# Minibinder variants against a Nostocales PRC-barrel protein

The target was a PRC-barrel domain-containing protein from Nostocales, and the sequence used may represent one domain of it.

Target sequence: MTLHNLDEYYSDYCDETLSCFDVKNFYVHTKDELISVVTNILVDGNNGRFRYFVIDKGFWLFRTKVLLPVGLASVDYDNKCISVPGLTKEQFNNLPEFQEDFIIDNDYEEQVRDVYRPLVTVTDLHPFYRAATYNYMLEPYFYEVSDRNLKMYEEHLMSRKNIFWRNTIIRRQKYACLRAFMETA

The site combined a face of β-strands with neighboring loops, one of them rich in hydrophobic side chains. The binder was an 88-residue miniprotein with three helices.

Starting design: SHRDSPKEFARILIKEGEKDLKKLEKLEVEDKEYKEEVKKEAKKLIEIAKKALKKLEKLGEEDLEKAFEIANFLINMARFFLDEFLNI

The two are predicted to dock like this:
């Protein structure tokens, strides 16, 4: 599996910087109708890029989850809501649903993309998913984060992870040297 | 306006929670004591949501951040309930 929850993937690198652009618990609307909330962000395990919002479908005992490709979202931070221009409630209700223990695979992601493809401006797209592994760069309108603030947050988290690995290596070397010194004193 | 999302969420949570409680009453399970515990906790959550809606209805437009805090509490509480008690 190549998709991870944001909180798990970046758990050791989180700080409060730009956390106001984390869209967890943002409301999801179609036009003026509240349909749900964002419960999580999924990231590509290979590079840490955001791929999907995970959205609760339902509110209580019998709820399921659906995916929203991050590039399709319009974000309103003042009202803490996300919308997909042109998405109808009927189209949202046609999304393939999954429950907590489901492992998201390539076939599932393609089913999700098929529901959203009519919303993109490019028409008459031929099926081009033929590889064993989908390349997200093939359809940048799904996965290129267009919201400036969310993009800054993504890049901040990626940068923090890189800096953390450098500092951890240096810290381990310093600790090893200090421990050796303490043992000889 | 998306400004009223906190109140709208609370209203939907109450309505759907009461519907789900009725479904739960009809659901046949082997552990009847556990079913009654789940029903009791669901009723508590509905009552908390009703109290939260009353607070939200008293807030003015300038109290938007407070409204989001109250609704966010409800969102997280409902998720925690599902994770802790239902395993569905």
């Amino acid at each position: 599996m190549t998709l991870h929850n944001l909180d798990e993937y970046y758990s050791d690198y989180c700080d409060e910087t730009l956390s106001c652009f984390d869209v967890k618990n943002f409301y999801v609307h179609t036009k003026d109708e509240l349909i749900s909330v964002v419960t999580n962000i999924l990231v590509d395990g290979n590079n840490g890029r955001f791929r999907y919002f995970v959205i609760d479908k339902g509110f209580w005992l019998f709820r399921t989850k659906v995916l929203l490709p991050v590039g399709l979202a319009s974000v309103d931070y003042d009202n803490k809501c996300i919308s997909v221009p042109g998405l109808t409630k009927e189209q949202f209700n046609n999304l393939p649903e999954f429950q907590e223990d489901f492992i998201i695979d390539n076939d599932y992601e393609e089913q999700v993309r098929d529901v959203y493809r009519p919303l993109v401006t490019v028409t008459d797209l031929h099926p081009f998913y033929r590889a064993a592994t989908y390349n997200y760069m093939l359809e940048p309108y799904f996965y290129e984060v267009s919201d400036r603030n969310l993009k800054m947050y993504e890049e901040h988290l990626m940068s923090r992870k890189n800096i953390f690995w450098r500092n951890t290596i240096i810290r381990r070397q310093k600790y090893a040297c200090l421990r050796a010194f303490m043992e000889t004193a | 306006s998306h400004r009223d999302s906190p109140k709208e969420f609370a209203r939907i949570l109450i309505k759907e929670g009461e519907k789900d409680l009725k479904k739960l009453e009809k659901l046949e399970v082997e552990d009847k004591e556990y079913k009654e515990e789940v029903k009791k906790e669901a009723k508590k959550l509905i009552e908390i949501a009703k109290k939260a809606l009353k607070k939200l209805e008293k807030l003015g437009e300038e109290d938007l951040e407070k409204a989001f805090e109250i609704a966010n509490f409800l969102i997280n509480m409902a998720r925690f309930f599902l994770d802790e008690f239902l395993n569905i």

Binder helices 1 and 3 lay against the target strands around Asn25, Tyr27, Val37 and Thr39, and all three helices met the target loop running from Phe59 to Arg63. Every structure, gain, loss and unchanged result described here was a computational estimate, not a measurement.

## F9L/D20G

The double mutation F9L/D20G, in helix 1, was predicted to bind much more weakly than the starting design. Binder Phe9 had rested among target Tyr27, Leu34, Val37 and Phe59. Binder Asp20 had lain against target Trp60, Leu61 and Phe62, hydrogen-bonding to the Leu61 backbone. The variant could not be placed reliably on the target, and the effects of the two mutations could not be separated.

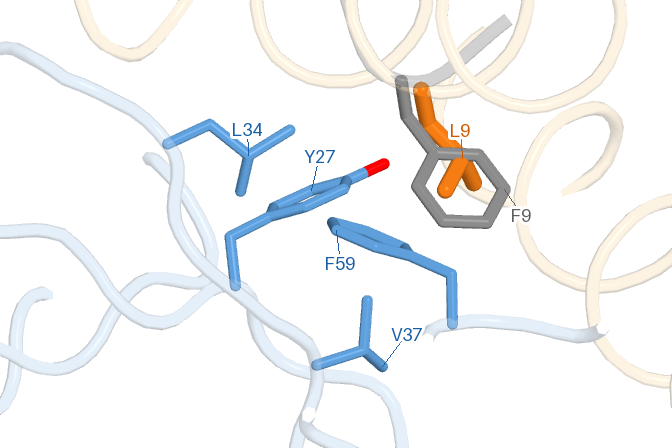
F9L beside target Tyr27, Leu34, Val37 and Phe59, with the old side chain gray, the new one orange and the target residues blue. Only one of the repeated predictions is pictured each time, with dashes for its possible hydrogen bonds; a bond that most other predictions lack is treated as absent in the text.

## K23R/L64G

Predicted affinity fell with K23R/L64G. Binder Lys23, in helix 1, had leaned on target Phe62, while Leu64 in helix 3 had only grazed target Asp78 and Asn79. No dependable bound arrangement emerged. Either a changed fit at position 23 or a helix loosened by glycine could have been responsible.

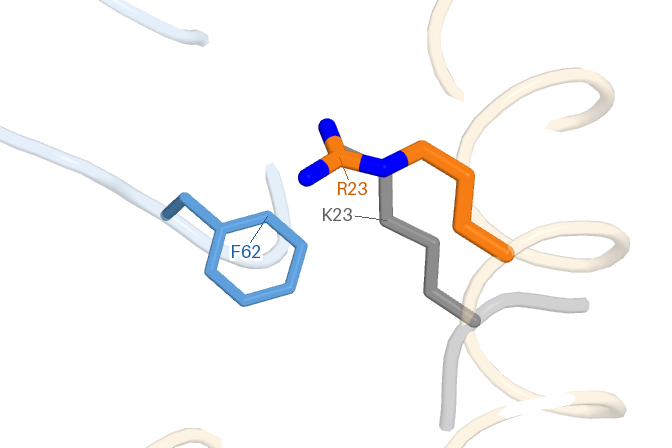
K23R beside target Phe62.

## D20V

D20V was less likely to bind than the starting design, by the model. Valine could not supply the side-chain hydrogen bond that aspartate offered the backbone of target Leu61, which may explain the loss. The variant's placement was too uncertain to show what valine did instead.

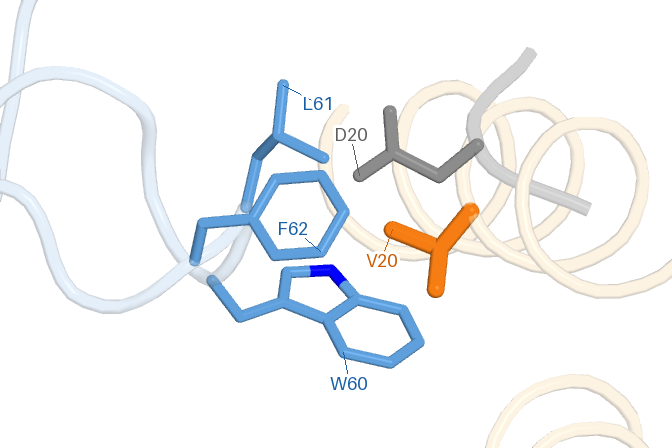
D20V with target Trp60, Leu61 and Phe62.

## L86K

The calculation favored L86K, in the binder's C-terminal tail, and this variant became the best design so far. Leucine had touched target Leu61, whereas lysine made no lasting contact with the target. A charged side chain may have suited an exposed tail, but the contacts did not explain the gain.

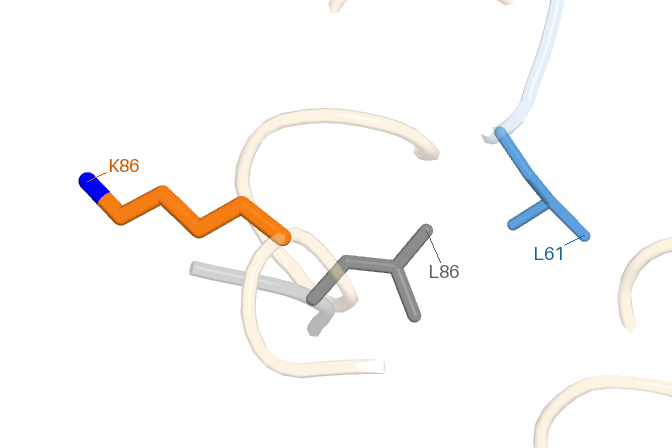
L86K near target Leu61.

## R79K

R79K, in helix 3 of the design carrying L86K, was predicted to be harmful. Binder Arg79 had hydrogen-bonded to target Asn25 and Thr39 and formed a salt bridge with target Asp56, despite the nearby positive charge of target Arg63. Lysine only brushed target Lys24 and Thr39, and a hydrogen bond gained between binder Asn76 and target Asn25 did not compensate. Charge alone apparently could not replace arginine's guanidinium group, which can engage several partners at once.

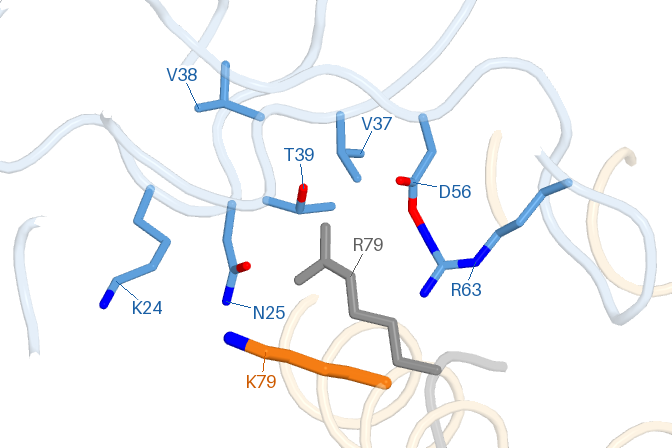
R79K among target Lys24, Asn25, Thr39, Asp56 and Arg63.

## R79Y

With R79Y, the binder was predicted to bind more weakly than the best design so far. Tyrosine stayed against target Thr39 but made neither the hydrogen bonds nor the salt bridge. As with lysine, the loss of that polar network was the likely cause.

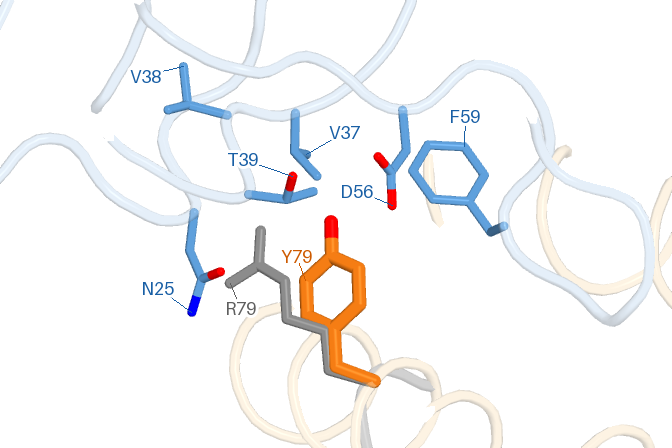
R79Y near target Asn25, Thr39, Asp56 and Phe59, with the old binder laid onto the new pose.

## F9I/F68M

F9I/F68M was strongly disfavored by the calculation. Both binder phenylalanines had contacted target Tyr27, with Phe9 also reaching target Leu34, Val37 and Phe59, and Phe68 of helix 3 reaching target Asn79 and Lys80. The variant had no trustworthy position on the target. Both replacements were hydrophobic, so ring size or shape probably mattered at one or both positions.

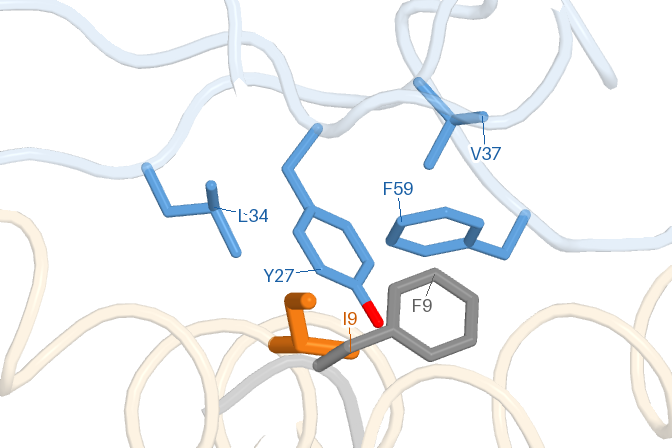
F9I with target Tyr27, Leu34, Val37 and Phe59.

## K23F

Predicted affinity fell steeply with K23F. Binder Lys23 had lain along target Phe62, and although two aromatic rings can pair well, no credible complex resulted. Lysine's slender, flexible chain may have fitted this spot better than a bulkier group, but there were no reliable new contacts to confirm it.

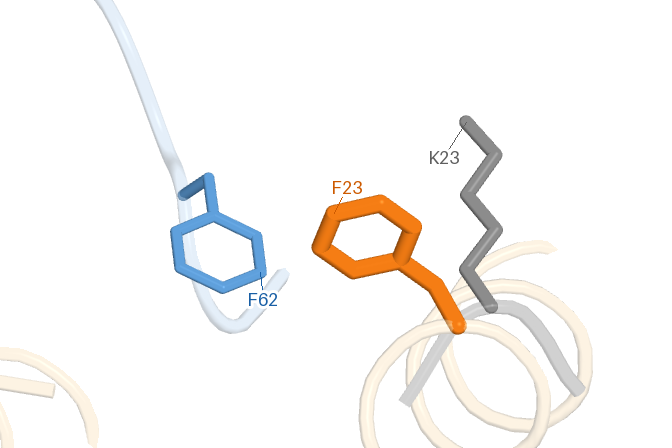
K23F next to target Phe62.

## R3I

R3I, in the binder's N-terminal loop, made binding less likely by the model. Arginine had made only glancing contact with target Asn79, and isoleucine found no consistent partner. Elsewhere, binder Glu16 came to rest on target Trp60. These small changes left the loss unexplained.

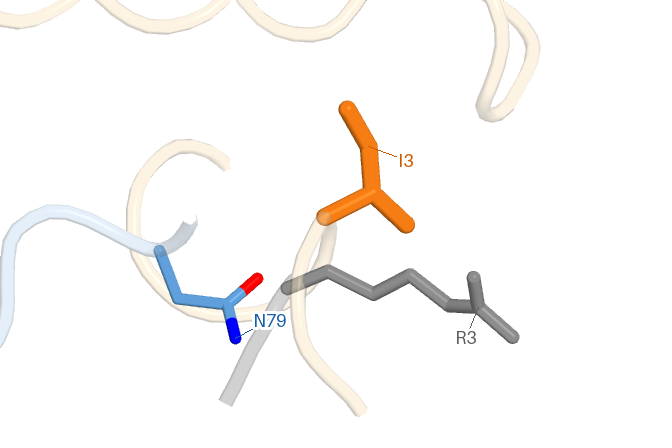
R3I near target Asn79.

## F9L/R79K

The pair F9L/R79K was predicted to be very harmful. It removed both the binder's ring beside target Tyr27 and Phe59 and the arginine bonded to target Asn25, Thr39 and Asp56, and the binding mode became uncertain. R79K alone had cost less, suggesting that F9L added damage of its own.

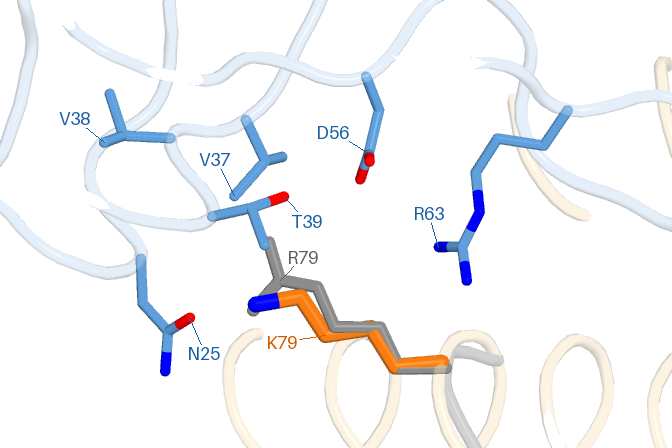
R79K near target Asn25, Thr39, Asp56 and Arg63, with the variant laid onto the earlier design's pose.

## S5L

The calculation disfavored S5L, at the start of helix 1. Serine had touched target Tyr27 and hydrogen-bonded to target His29. Leucine kept the Tyr27 contact and reached target Leu34 but gave up the hydrogen bond, apparently a poor exchange in this design.

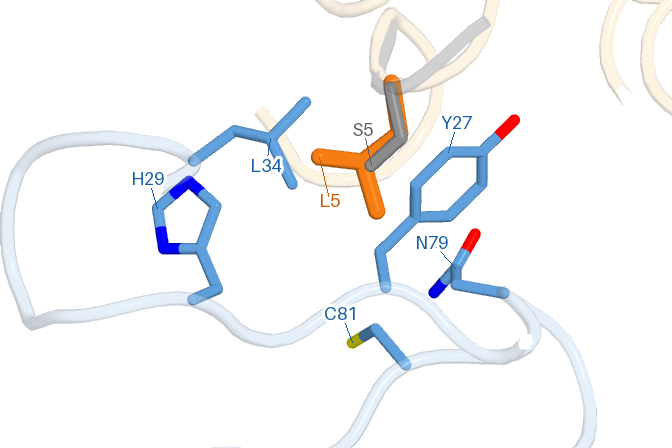
S5L with target Tyr27, His29, Leu34, Asn79 and Cys81.

## F68N

F68N lowered predicted affinity. The phenylalanine had covered target Tyr27, Asn79 and Lys80, while the smaller, polar asparagine scarcely reached Tyr27 and Lys80. Farther along helix 3, binder Arg79 lost its hydrogen bond to target Thr39 and its salt bridge with target Asp56. The ring may therefore have helped to seat the whole helix.

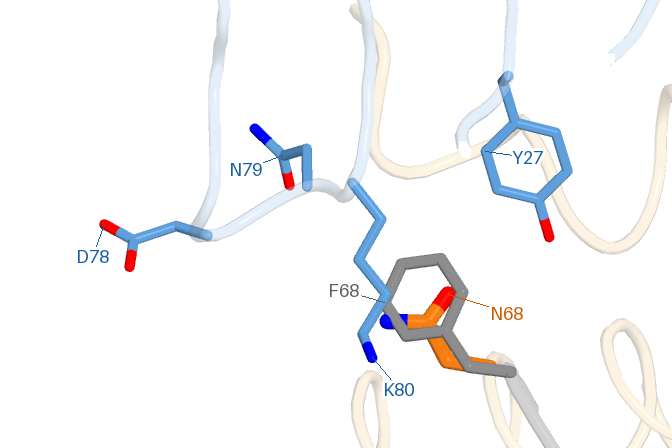
F68N beside target Tyr27, Asp78, Asn79 and Lys80.

## D20F

The D20F variant was predicted to bind more weakly. Phenylalanine lay against target Trp60 and Leu61 but lacked aspartate's hydrogen bond to the Leu61 backbone. Binder Lys23 and Ile46 also lost contact with target Phe62 and Trp60, respectively. A salt bridge from binder Glu65 to target Lys80 and a backbone hydrogen bond between binder Phe85 and target Arg63 appeared, without making up the difference. Together with D20V, this suggested that position 20 needed a hydrogen-bond acceptor even beside a hydrophobic loop.

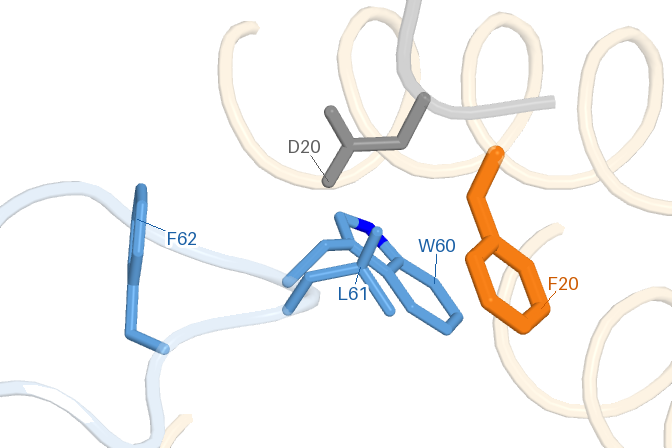
D20F with target Trp60, Leu61 and Phe62.

## L82N

Predicted affinity rose sharply with L82N, in helix 3, which joined L86K in the best design so far. In the preceding best design, leucine had contacted only target Arg63. Asparagine sat against target Trp60 and Arg63 and hydrogen-bonded to both, in the case of Trp60 through its backbone. A polar side chain seemed better suited to the backbone groups and charged arginine on this side of the loop.

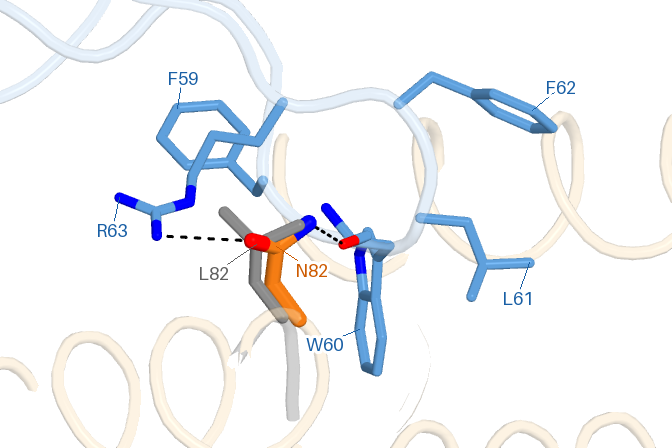
L82N against the target loop from Phe59 to Arg63.

## P6M/R79Q

P6M/R79Q was far less likely to bind, by the model, than the design carrying L82N/L86K. Binder Pro6, in helix 1, had pressed on target Tyr27, which methionine only skimmed. Glutamine at position 79 touched target Thr39 and Arg63 but lost arginine's bonds to target Asn25, Thr39, Asp56 and the Val38 backbone. Binder His2 also shifted away from target His29 and Cys81, and binder Phe68 left target Tyr27. The result agreed with the other Arg79 replacements, although P6M may have contributed.

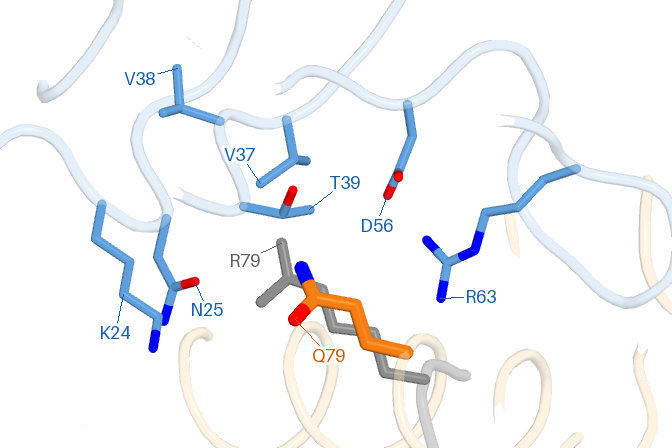
R79Q among target Asn25, Val38, Thr39, Asp56 and Arg63.

## S5L/N82H

S5L/N82H was predicted to be harmless but no real improvement, and it was not carried forward. Binder Leu5 touched target Tyr27 and Cys81, without serine's bond to target His29. Binder His82 lay against target Trp60, Leu61 and Arg63, without asparagine's hydrogen bonds, and binder Arg79 lost its bond to target Thr39.

The contacts did not explain why these losses were tolerated, particularly as S5L alone had been disfavored earlier. Histidine may have been another suitable polar residue at position 82, in which case asparagine's particular bonds were not essential.

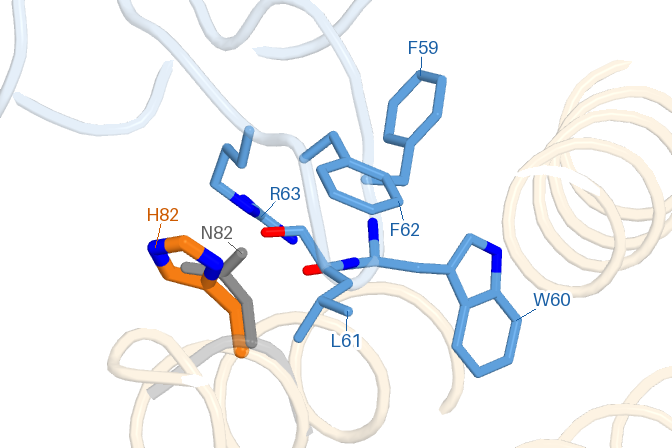
N82H against the target loop from Phe59 to Arg63.

## A71G/F85Y

With A71G/F85Y, both in helix 3, the binder was predicted to bind more tightly, and both mutations were kept. Before and after the change, binder position 71 lay just within reach of target Tyr27, and position 85 of target Leu61. Binder Ile75 gained a contact with target Tyr27. Removing the alanine methyl group may have let the helix settle closer, but neither mutation was tested alone.

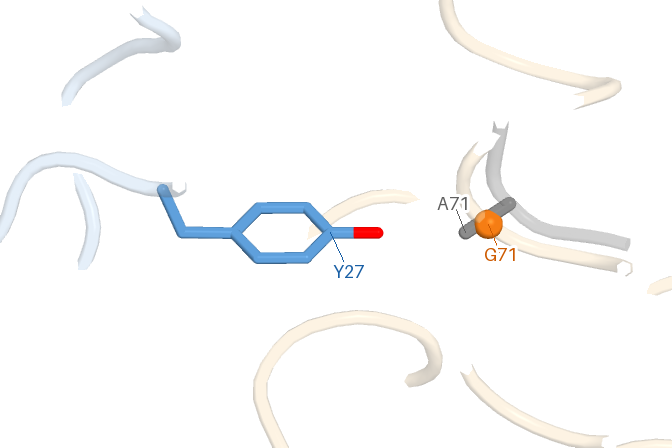
A71G beside target Tyr27.

## A71G/L82N/F85Y/L86K

The best design overall carried A71G/L82N/F85Y/L86K. The calculation favored it strongly over the starting design, and its interface was predicted with confidence.

Final design: SHRDSPKEFARILIKEGEKDLKKLEKLEVEDKEYKEEVKKEAKKLIEIAKKALKKLEKLGEEDLEKAFEIGNFLINMARFFNDEYKNI

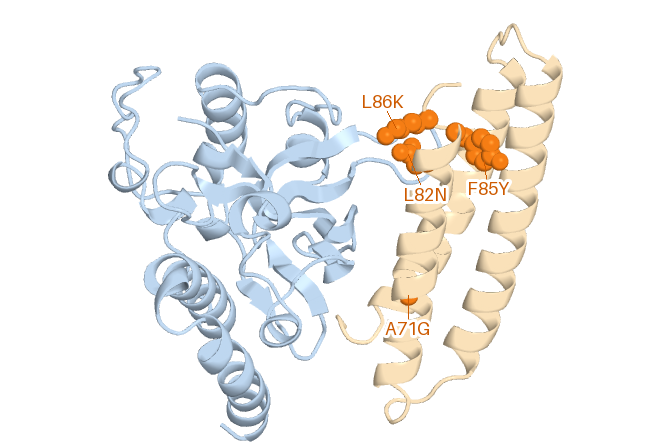
The whole final complex, with the target pale blue, the binder pale orange and the side chains changed by A71G/L82N/F85Y/L86K as orange spheres.

## What the target wanted from a binder

On the strand face, the predictions favored phenylalanine at binder positions 9 and 68, both against target Tyr27, with binder Ile75 alongside. Replacing either ring was disfavored, although Phe9 was only ever changed in double mutations. At the adjoining polar patch of target Asn25, Thr39 and Asp56, they favored arginine at binder position 79, whose network lysine, tyrosine and glutamine did not reproduce.

Around the target's Phe59 to Arg63 loop, the favored design combined hydrophobic contacts from binder Ile12, Leu13, Leu24, Leu45, Ile46 and Phe81 with polar partners for the loop backbone. These were aspartate at binder position 20 and asparagine at 82, with histidine a possible alternative at 82. Lysine was preferred at binder positions 23 and 86, and Gly71 and Tyr85 were supported only as a pair.

The predictions argued against adding hydrophobic side chains simply because the site looked oily. Made singly, such mutations at binder positions 3, 5, 20 and 23 all lowered predicted affinity, whereas the largest predicted gain came from replacing a leucine with a small polar residue at the edge of the target loop.